# Side-chain chemistry at a modelled interface between a nanobody and TnpV

A helical glutamate formed the hub of the binding site on the bacterial protein TnpV, where side chains from both the first and third complementarity-determining regions (CDR1 and CDR3) of a nanobody converged on it. The structures and binding effects described here may be plausible, but all were computed and none was measured.

Target sequence: MNQYGRFAEQSWQTLAPARYAALEDPNHFFSTLGQEAQTRVVWLAEQMQGPDPTGETYWEKVGRLNAIRMQSEEIVRAEMLTPEPETTEEEDDENAGFDPQTSSILQLLMETHHAIHDKTGLIEDQ

Starting nanobody sequence: QVQLVESGGGVVQPGRSLRLSCAASGSISNIRSMGWYRQAPGKQRELVASINKNGNLTNYADSVKGRFTISRDNSKNTMYLQMNSLKPEDTAVYYCYAYGRRLISSSSIDYSDYWGQGTQVTVSS

The two are predicted to dock like this:
Amino acid sequence: MNQYGRFAEQSWQTLAPARYAALEDPNHFFSTLGQEAQTRVVWLAEQMQGPDPTGETYWEKVGRLNAIRMQSEEIVRAEMLTPEPETTEEEDDENAGFDPQTSSILQLLMETHHAIHDKTGLIEDQ
Amino acid sequence: QVQLVESGGGVVQPGRSLRLSCAASGSISNIRSMGWYRQAPGKQRELVASINKNGNLTNYADSVKGRFTISRDNSKNTMYLQMNSLKPEDTAVYYCYAYGRRLISSSSIDYSDYWGQGTQVTVSS
């Protein structure tokens, strides 16, 4: 499993725990997703690179290619690797689905959603 | 399926502005990002700008930073590219692009590319 697959798995465990628990084979699912993400990162980077600028030095090229890769990875994390947060159904006085890590992150995301209006309303894109 | 319809291309003088529009329809809830690509004759197609579904993550090619602005209007399901200070090297066919994700089963995801037909932008004296 590559870095993109690991990132996606952590994002699902945090933001979509019920969908994560429903996966038949998480290792296969995230390994496949990570390979697809790597292919897309490479493809996006190629769409951004273009010809080398005239007079570019070695270190200038290293910096430019790193920035392109970082931009491509940021796009792919949003497009493929970050699921819509699940709505946690709370059962009064029962197992409220408590998970300290998940609860803290959901609280942060809800605060961010409120500050950005309906930016996190993409639940249908599971 | 998603349909993308571009408009706003044309012929303009250097230094002038154009605004491209891309209206999206169909299964638009599956769209994860949208963007503009361009291709000049004899050149490889390149990414000009992209924007995620929420509108809070934008990216630009170095050649257009500071001159072009990508935006979207969620109420009209329309993406825009404001192109200011146009140069002859901006001459190209501009394509609207969308990247979608659909969950096929509890164990697989399908990804799809959608392309518009293109709109010509020509910057010449």

Residues are numbered sequentially along each chain, without an antibody numbering scheme. In the starting model, that glutamate, target Glu79, was surrounded by binder Arg32, Ser33 and Tyr99. The nanobody framework rested against target Trp43, Gln47 and Met48, CDR2 met target Glu74 and Ile75, and CDR3 reached target Phe29, Glu36, Arg40 and Met80.

## The end of CDR3 and the Met80 patch

The first design changed binder Asp113 to His, and it was predicted to lose heavily on binding against the starting nanobody. The aspartate had made no consistent contact with the target, yet the histidine variant could not be placed on TnpV with confidence. Direct contacts did not explain the loss, and the starting nanobody remained the running best.

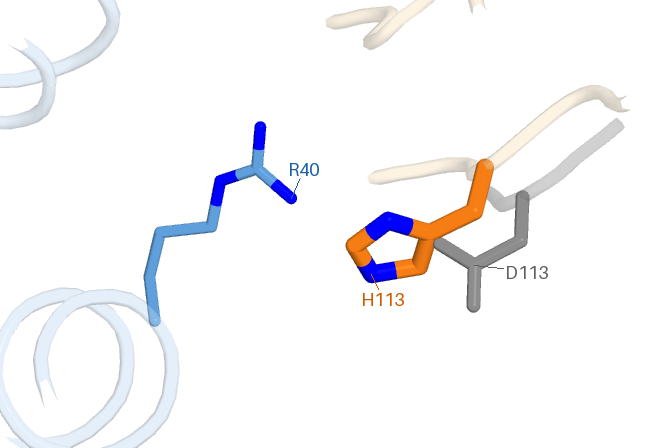
Binder Asp113 to His is shown with target Arg40, with the old side chain gray, the new one orange and the target residue blue. Only one of the repeated predictions is pictured each time, with dashes for its possible hydrogen bonds; the description keeps to bonds found in a majority of the models.

Binder Tyr111 to Phe was computed next, and the outcome was strongly positive for binding. The tyrosine had lain against target Glu36 and Met80, whereas the phenylalanine, in a shifted pose, lay against Leu33 and Met80. Removing the hydroxyl probably let the ring settle among these nonpolar side chains without the cost of burying a polar group. This design became the running best.

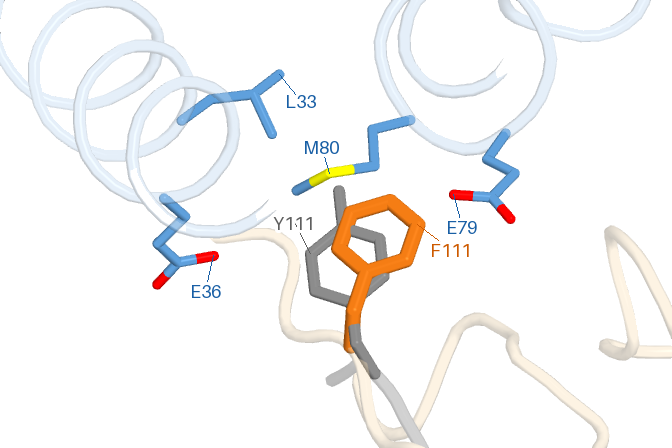
Binder Tyr111 to Phe is shown with target Leu33, Glu36, Glu79 and Met80.

## CDR1 and CDR3 around Glu79 and Phe29

Changing binder Ser33 to Gly and Asp110 to Asn would, by prediction, cause a large loss of binding. Ser33 had touched target Glu79 and formed a hydrogen bond with it, while Asp110 had sat near the like charge of target Glu36. The variant had no reliable bound arrangement. Loss of the serine hydroxyl may have outweighed any relief of repulsion, although the edits were not tested separately. Neither was kept.

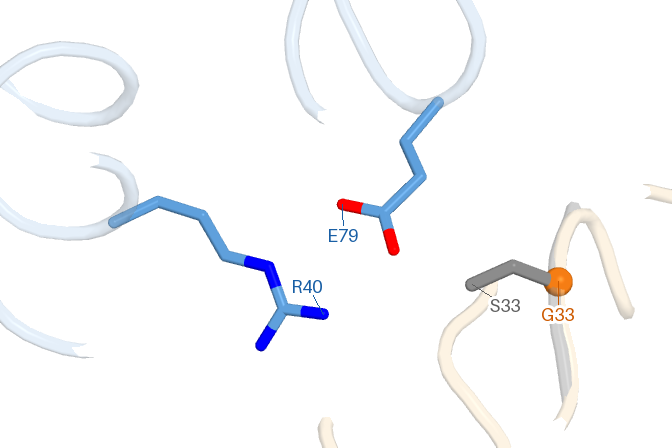
Binder Ser33 to Gly is shown with target Arg40 and Glu79, with the variant laid onto the earlier design's pose.

Against the running best, binder Ser29 to Asp with Ile109 to Asp was expected to bind far less well. Ser29 had only grazed target Glu124, but Ile109 had nestled against target Phe29 and Leu33. No dependable complex emerged, and the pair was dropped. A carboxylate is costly to remove from water, so placing one on this hydrophobic patch was a plausible cause, though the CDR1 edit may have contributed.

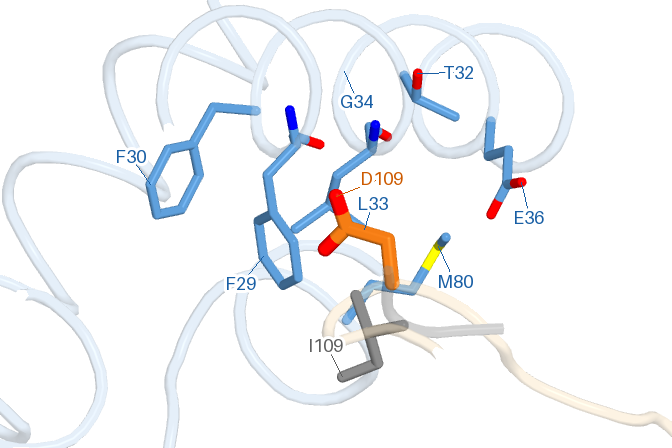
Binder Ile109 to Asp is shown with target Phe29, Phe30, Thr32, Leu33, Gly34, Glu36 and Met80, with the variant superimposed on the earlier pose.

For binder Tyr99 to Phe with Ser106 to Pro, the computed outcome was essentially flat. Phenylalanine preserved the tyrosine's contacts with target Arg40, Glu79 and Met80. Proline, which has neither a hydroxyl nor a backbone amide hydrogen, gave up the serine's hydrogen bonds to target Glu24 and only brushed Ala22, Leu23 and Phe29 as the pose moved. Either both edits were tolerated or their effects cancelled, and the running best stood.

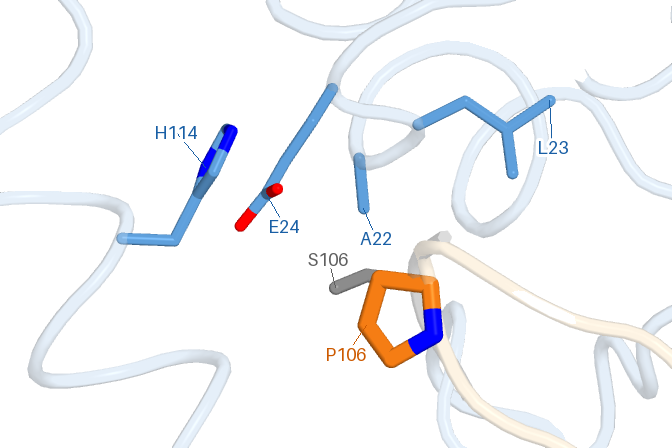
Binder Ser106 to Pro is shown with target Ala22, Leu23, Glu24 and His114.

An edit of binder Ser107 to Asp would be expected to weaken binding greatly. The serine had lightly touched target Glu24 and Phe29, while the aspartate lay against Leu23 in an altered pose. Repulsion from Glu24 may have displaced the loop, and the edit was not retained.

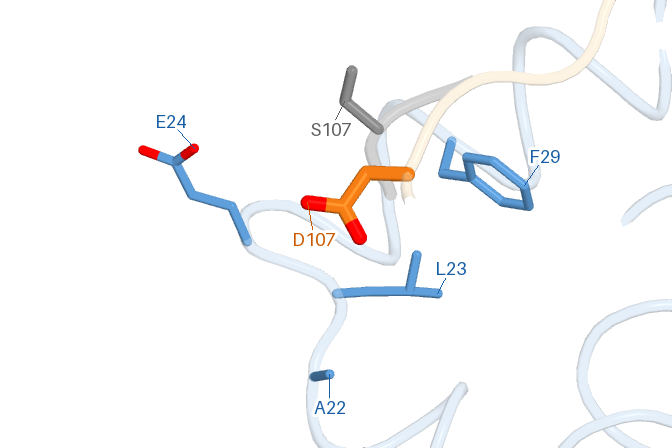
Binder Ser107 to Asp is shown with target Ala22, Leu23, Glu24 and Phe29.

Binder Arg32 to His lost to the running best by a wide margin in predicted binding. The arginine had lain along target Glu79, hydrogen-bonded to the backbone of Ala78, Glu79 and Thr82, and formed a salt bridge with Glu84. With histidine, the binder's placement became uncertain. A shorter, mostly neutral side chain presumably could not sustain this network, and arginine stayed.

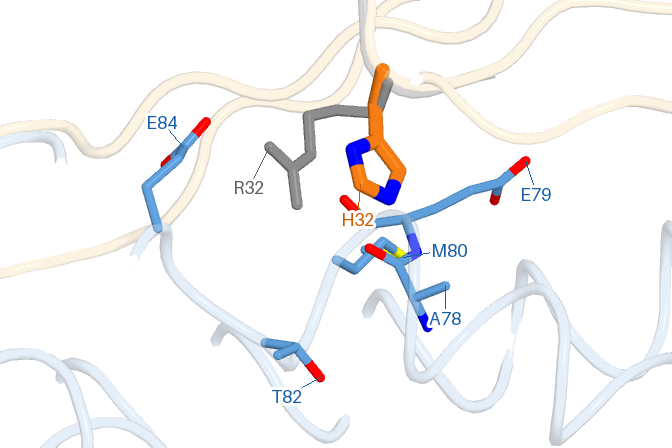
Binder Arg32 to His is shown with target Ala78, Glu79, Met80, Thr82 and Glu84, with the variant laid onto the earlier pose.

Binder Tyr99 to Val and Ile109 to Val, computed together, were strongly negative for binding. Tyr99 had covered target Arg40, Glu79 and Met80, and Ile109 had met Phe29 and Leu33, but the variant yielded no trustworthy pose. Valine may have been too small to fill one or both sites. Neither edit was carried forward.

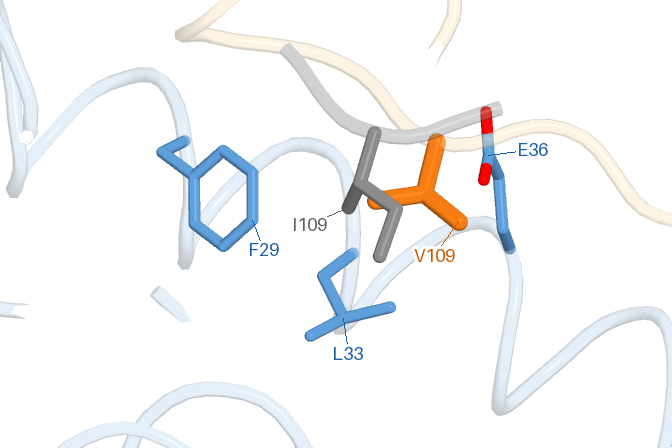
Binder Ile109 to Val is shown with target Phe29, Leu33 and Glu36.

Were the binder to take on Ser108 to Gly and Phe111 to Gly, the predicted result would be a severe loss of binding. Ser108 had only skimmed target Phe29, whereas Phe111 had pressed against Leu33 and Met80. The variant could not be positioned reliably and was discarded. Removal of the ring was a likely cause, although the glycines could also have made CDR3 too flexible.

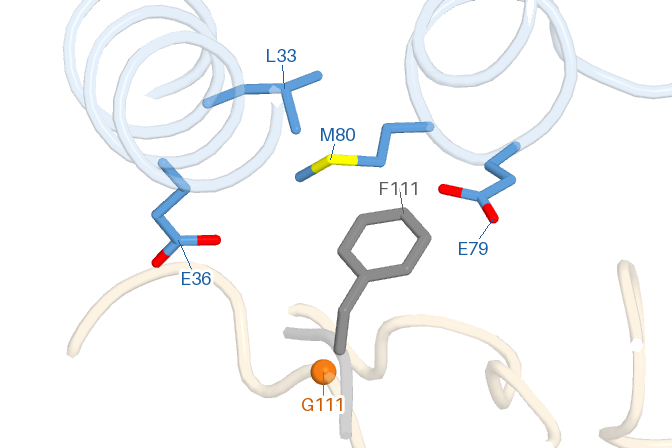
Binder Phe111 to Gly is shown with target Leu33, Glu36, Glu79 and Met80, with the variant superimposed on the earlier pose.

## The middle of CDR3

Against the running best, binder Ile28 to Thr with Ile104 to Tyr won on modelled binding. Position 28 made no persistent target contact before or after, and Ile104 had made none either. In a shifted pose, Tyr104 lay against target Trp12 and Phe98, hydrogen-bonded to Arg19, and paired its backbone with that of Asp99. Binder Ser105 also gained contact with target Asp99, while binder Ser106 bonded to the Asp99 backbone and touched Pro100. These contacts suggested that a ring with a polar tip had recruited more of the target surface, although its effect was not isolated. Both edits entered the running best.

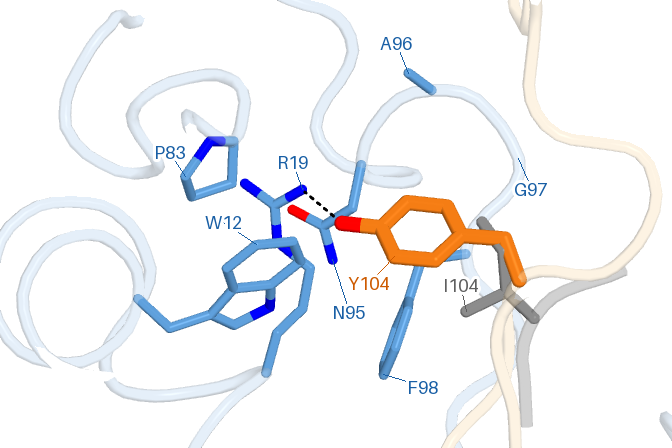
Binder Ile104 to Tyr is shown with target Trp12, Arg19, Pro83, Asn95, Ala96, Gly97 and Phe98, with the old binder laid onto the new pose.

## The target helix from Glu74 to Met80

The computed effect of binder Leu57 to Phe was about neutral for binding. Both side chains rested on target Glu74, and the ring found no new partner. Extra hydrophobic bulk apparently offered little beside this charged residue, and leucine remained in CDR2.

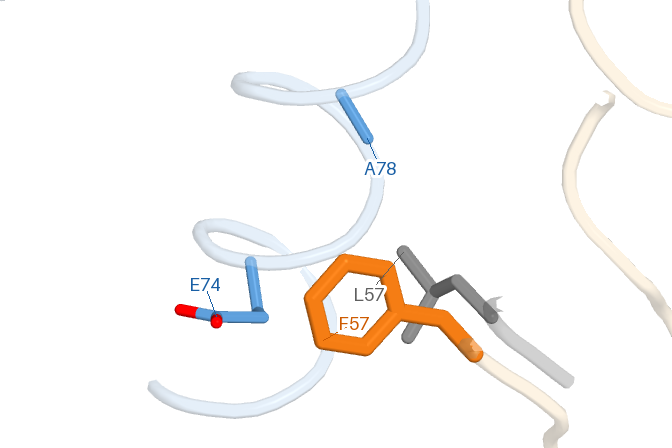
Binder Leu57 to Phe is shown with target Glu74 and Ala78.

Changing binder Phe111 to Trp would leave predicted binding much the same. In the running best at this stage, Phe111 contacted only target Met80, while the indole reached Leu33 and Glu79 as well. The site seemed to accommodate a larger ring without rewarding it, and phenylalanine stayed.

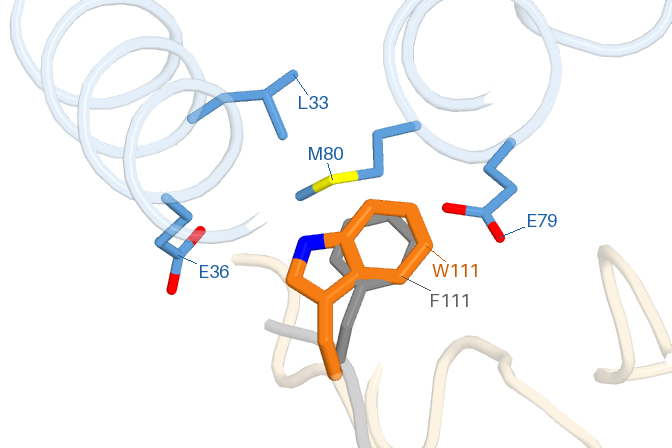
Binder Phe111 to Trp is shown with target Leu33, Glu36, Glu79 and Met80.

Binder Asn59 to Thr with Tyr99 to Phe was predicted to bind better than the running best, and both edits were carried forward. Position 59 still touched target Ile75, and position 99 still touched Arg40, Glu79 and Met80. Elsewhere, binder Ser107 gained a hydrogen bond to target Glu24. Threonine's methyl group may have suited Ile75, but the unchanged partners left the cause unclear. The earlier tie involving Phe99 had included a proline edit in a different background, so it could not settle the credit.

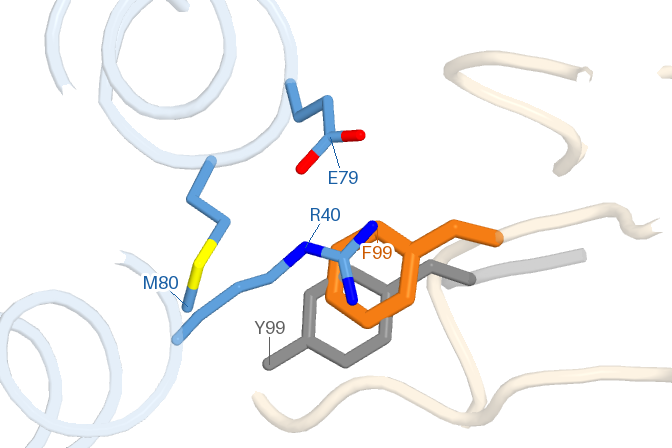
Binder Tyr99 to Phe is shown with target Arg40, Glu79 and Met80.

## The surface around Trp12

Computed against the running best, binder Ser108 to Ala with Ile109 to Leu was roughly flat for binding. Alanine kept a glancing contact with target Phe29 but not Gln107. Leucine retained Phe29 and Leu33 but lost Trp12, which the isoleucine had by then reached, and binder Phe111 lost its regained contact with target Leu33. The patch appeared to tolerate another hydrophobic side chain of the same size. Neither edit was adopted.

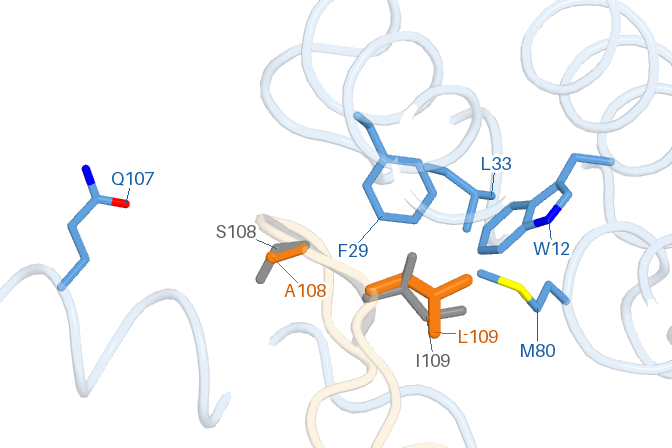
Binder Ile109 to Leu and Ser108 to Ala are shown with target Trp12, Phe29, Leu33, Met80 and Gln107.

Were the binder to take on Phe99 to Trp and Tyr104 to Trp, modelled binding would fall sharply. Trp99 kept target Arg40 and Met80 but lost Glu79. Trp104 retained only Phe98, giving up the tyrosine's hydrogen bonds to Trp12, Arg19 and Asp99 and its packing against Trp12 and Gly97. As the pose moved, binder Thr59 gained target Met48, but binder Arg32 lost its bonds to the Ala78 and Thr82 backbone, and binder Ser33 no longer packed against Glu79. One or both indoles were probably too bulky, and the running best was unchanged.

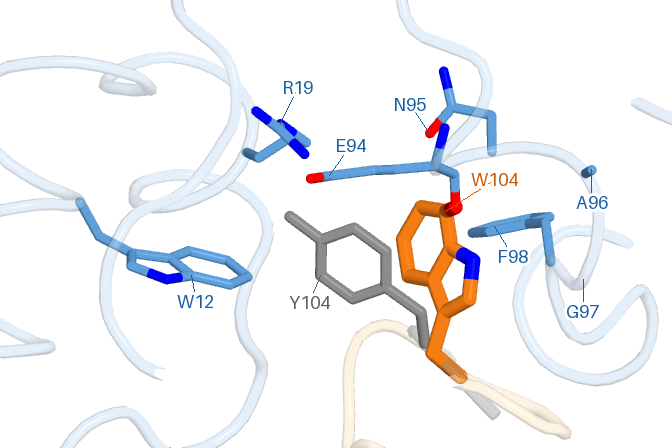
Binder Tyr104 to Trp is shown with target Trp12, Arg19, Glu94, Asn95, Ala96, Gly97 and Phe98.

## The interface as a whole

The best design overall carried Ile28 to Thr, Asn59 to Thr, Tyr99 to Phe, Ile104 to Tyr and Tyr111 to Phe. It was predicted to bind far better than the starting nanobody, through a confidently modelled interface.

Final nanobody sequence: QVQLVESGGGVVQPGRSLRLSCAASGSTSNIRSMGWYRQAPGKQRELVASINKNGNLTTYADSVKGRFTISRDNSKNTMYLQMNSLKPEDTAVYYCYAFGRRLYSSSSIDFSDYWGQGTQVTVSS

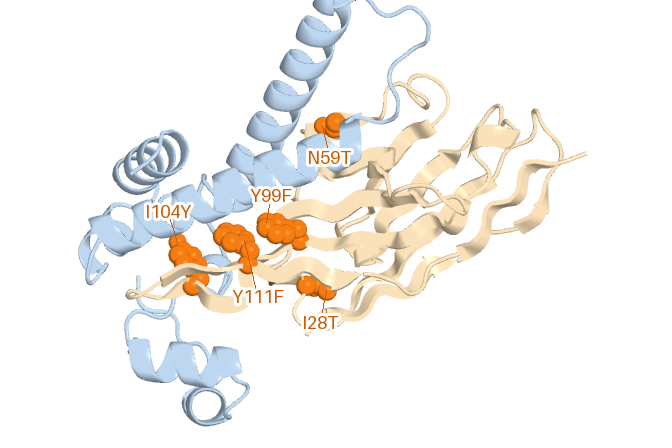
The final complex is shown with the target pale blue, the binder pale orange and the side chains that differ from the start as orange spheres.

The predictions favored a polar anchor in CDR1, with binder Arg32 reaching the target backbone and Glu84, and binder Ser33 bonding to target Glu79. In CDR3, they favored phenylalanine or tryptophan at 111 and isoleucine or leucine at 109, against the nonpolar surface of target Phe29, Leu33 and Met80. On the evidence of paired edits, they also favored a single aromatic ring at binder position 99, threonine at 59, and tyrosine at 104 for both packing and hydrogen bonding near target Trp12 and Arg19. The framework contacts with target Trp43, Gln47 and Met48 persisted but were never probed.

The predictions disfavored histidine in place of binder Arg32 or Asp113, and aspartate at 107 near target Glu24. Paired edits further cautioned against a negative charge at 109, glycine at 33 or 111, valine at both 99 and 109, and tryptophan at both 99 and 104.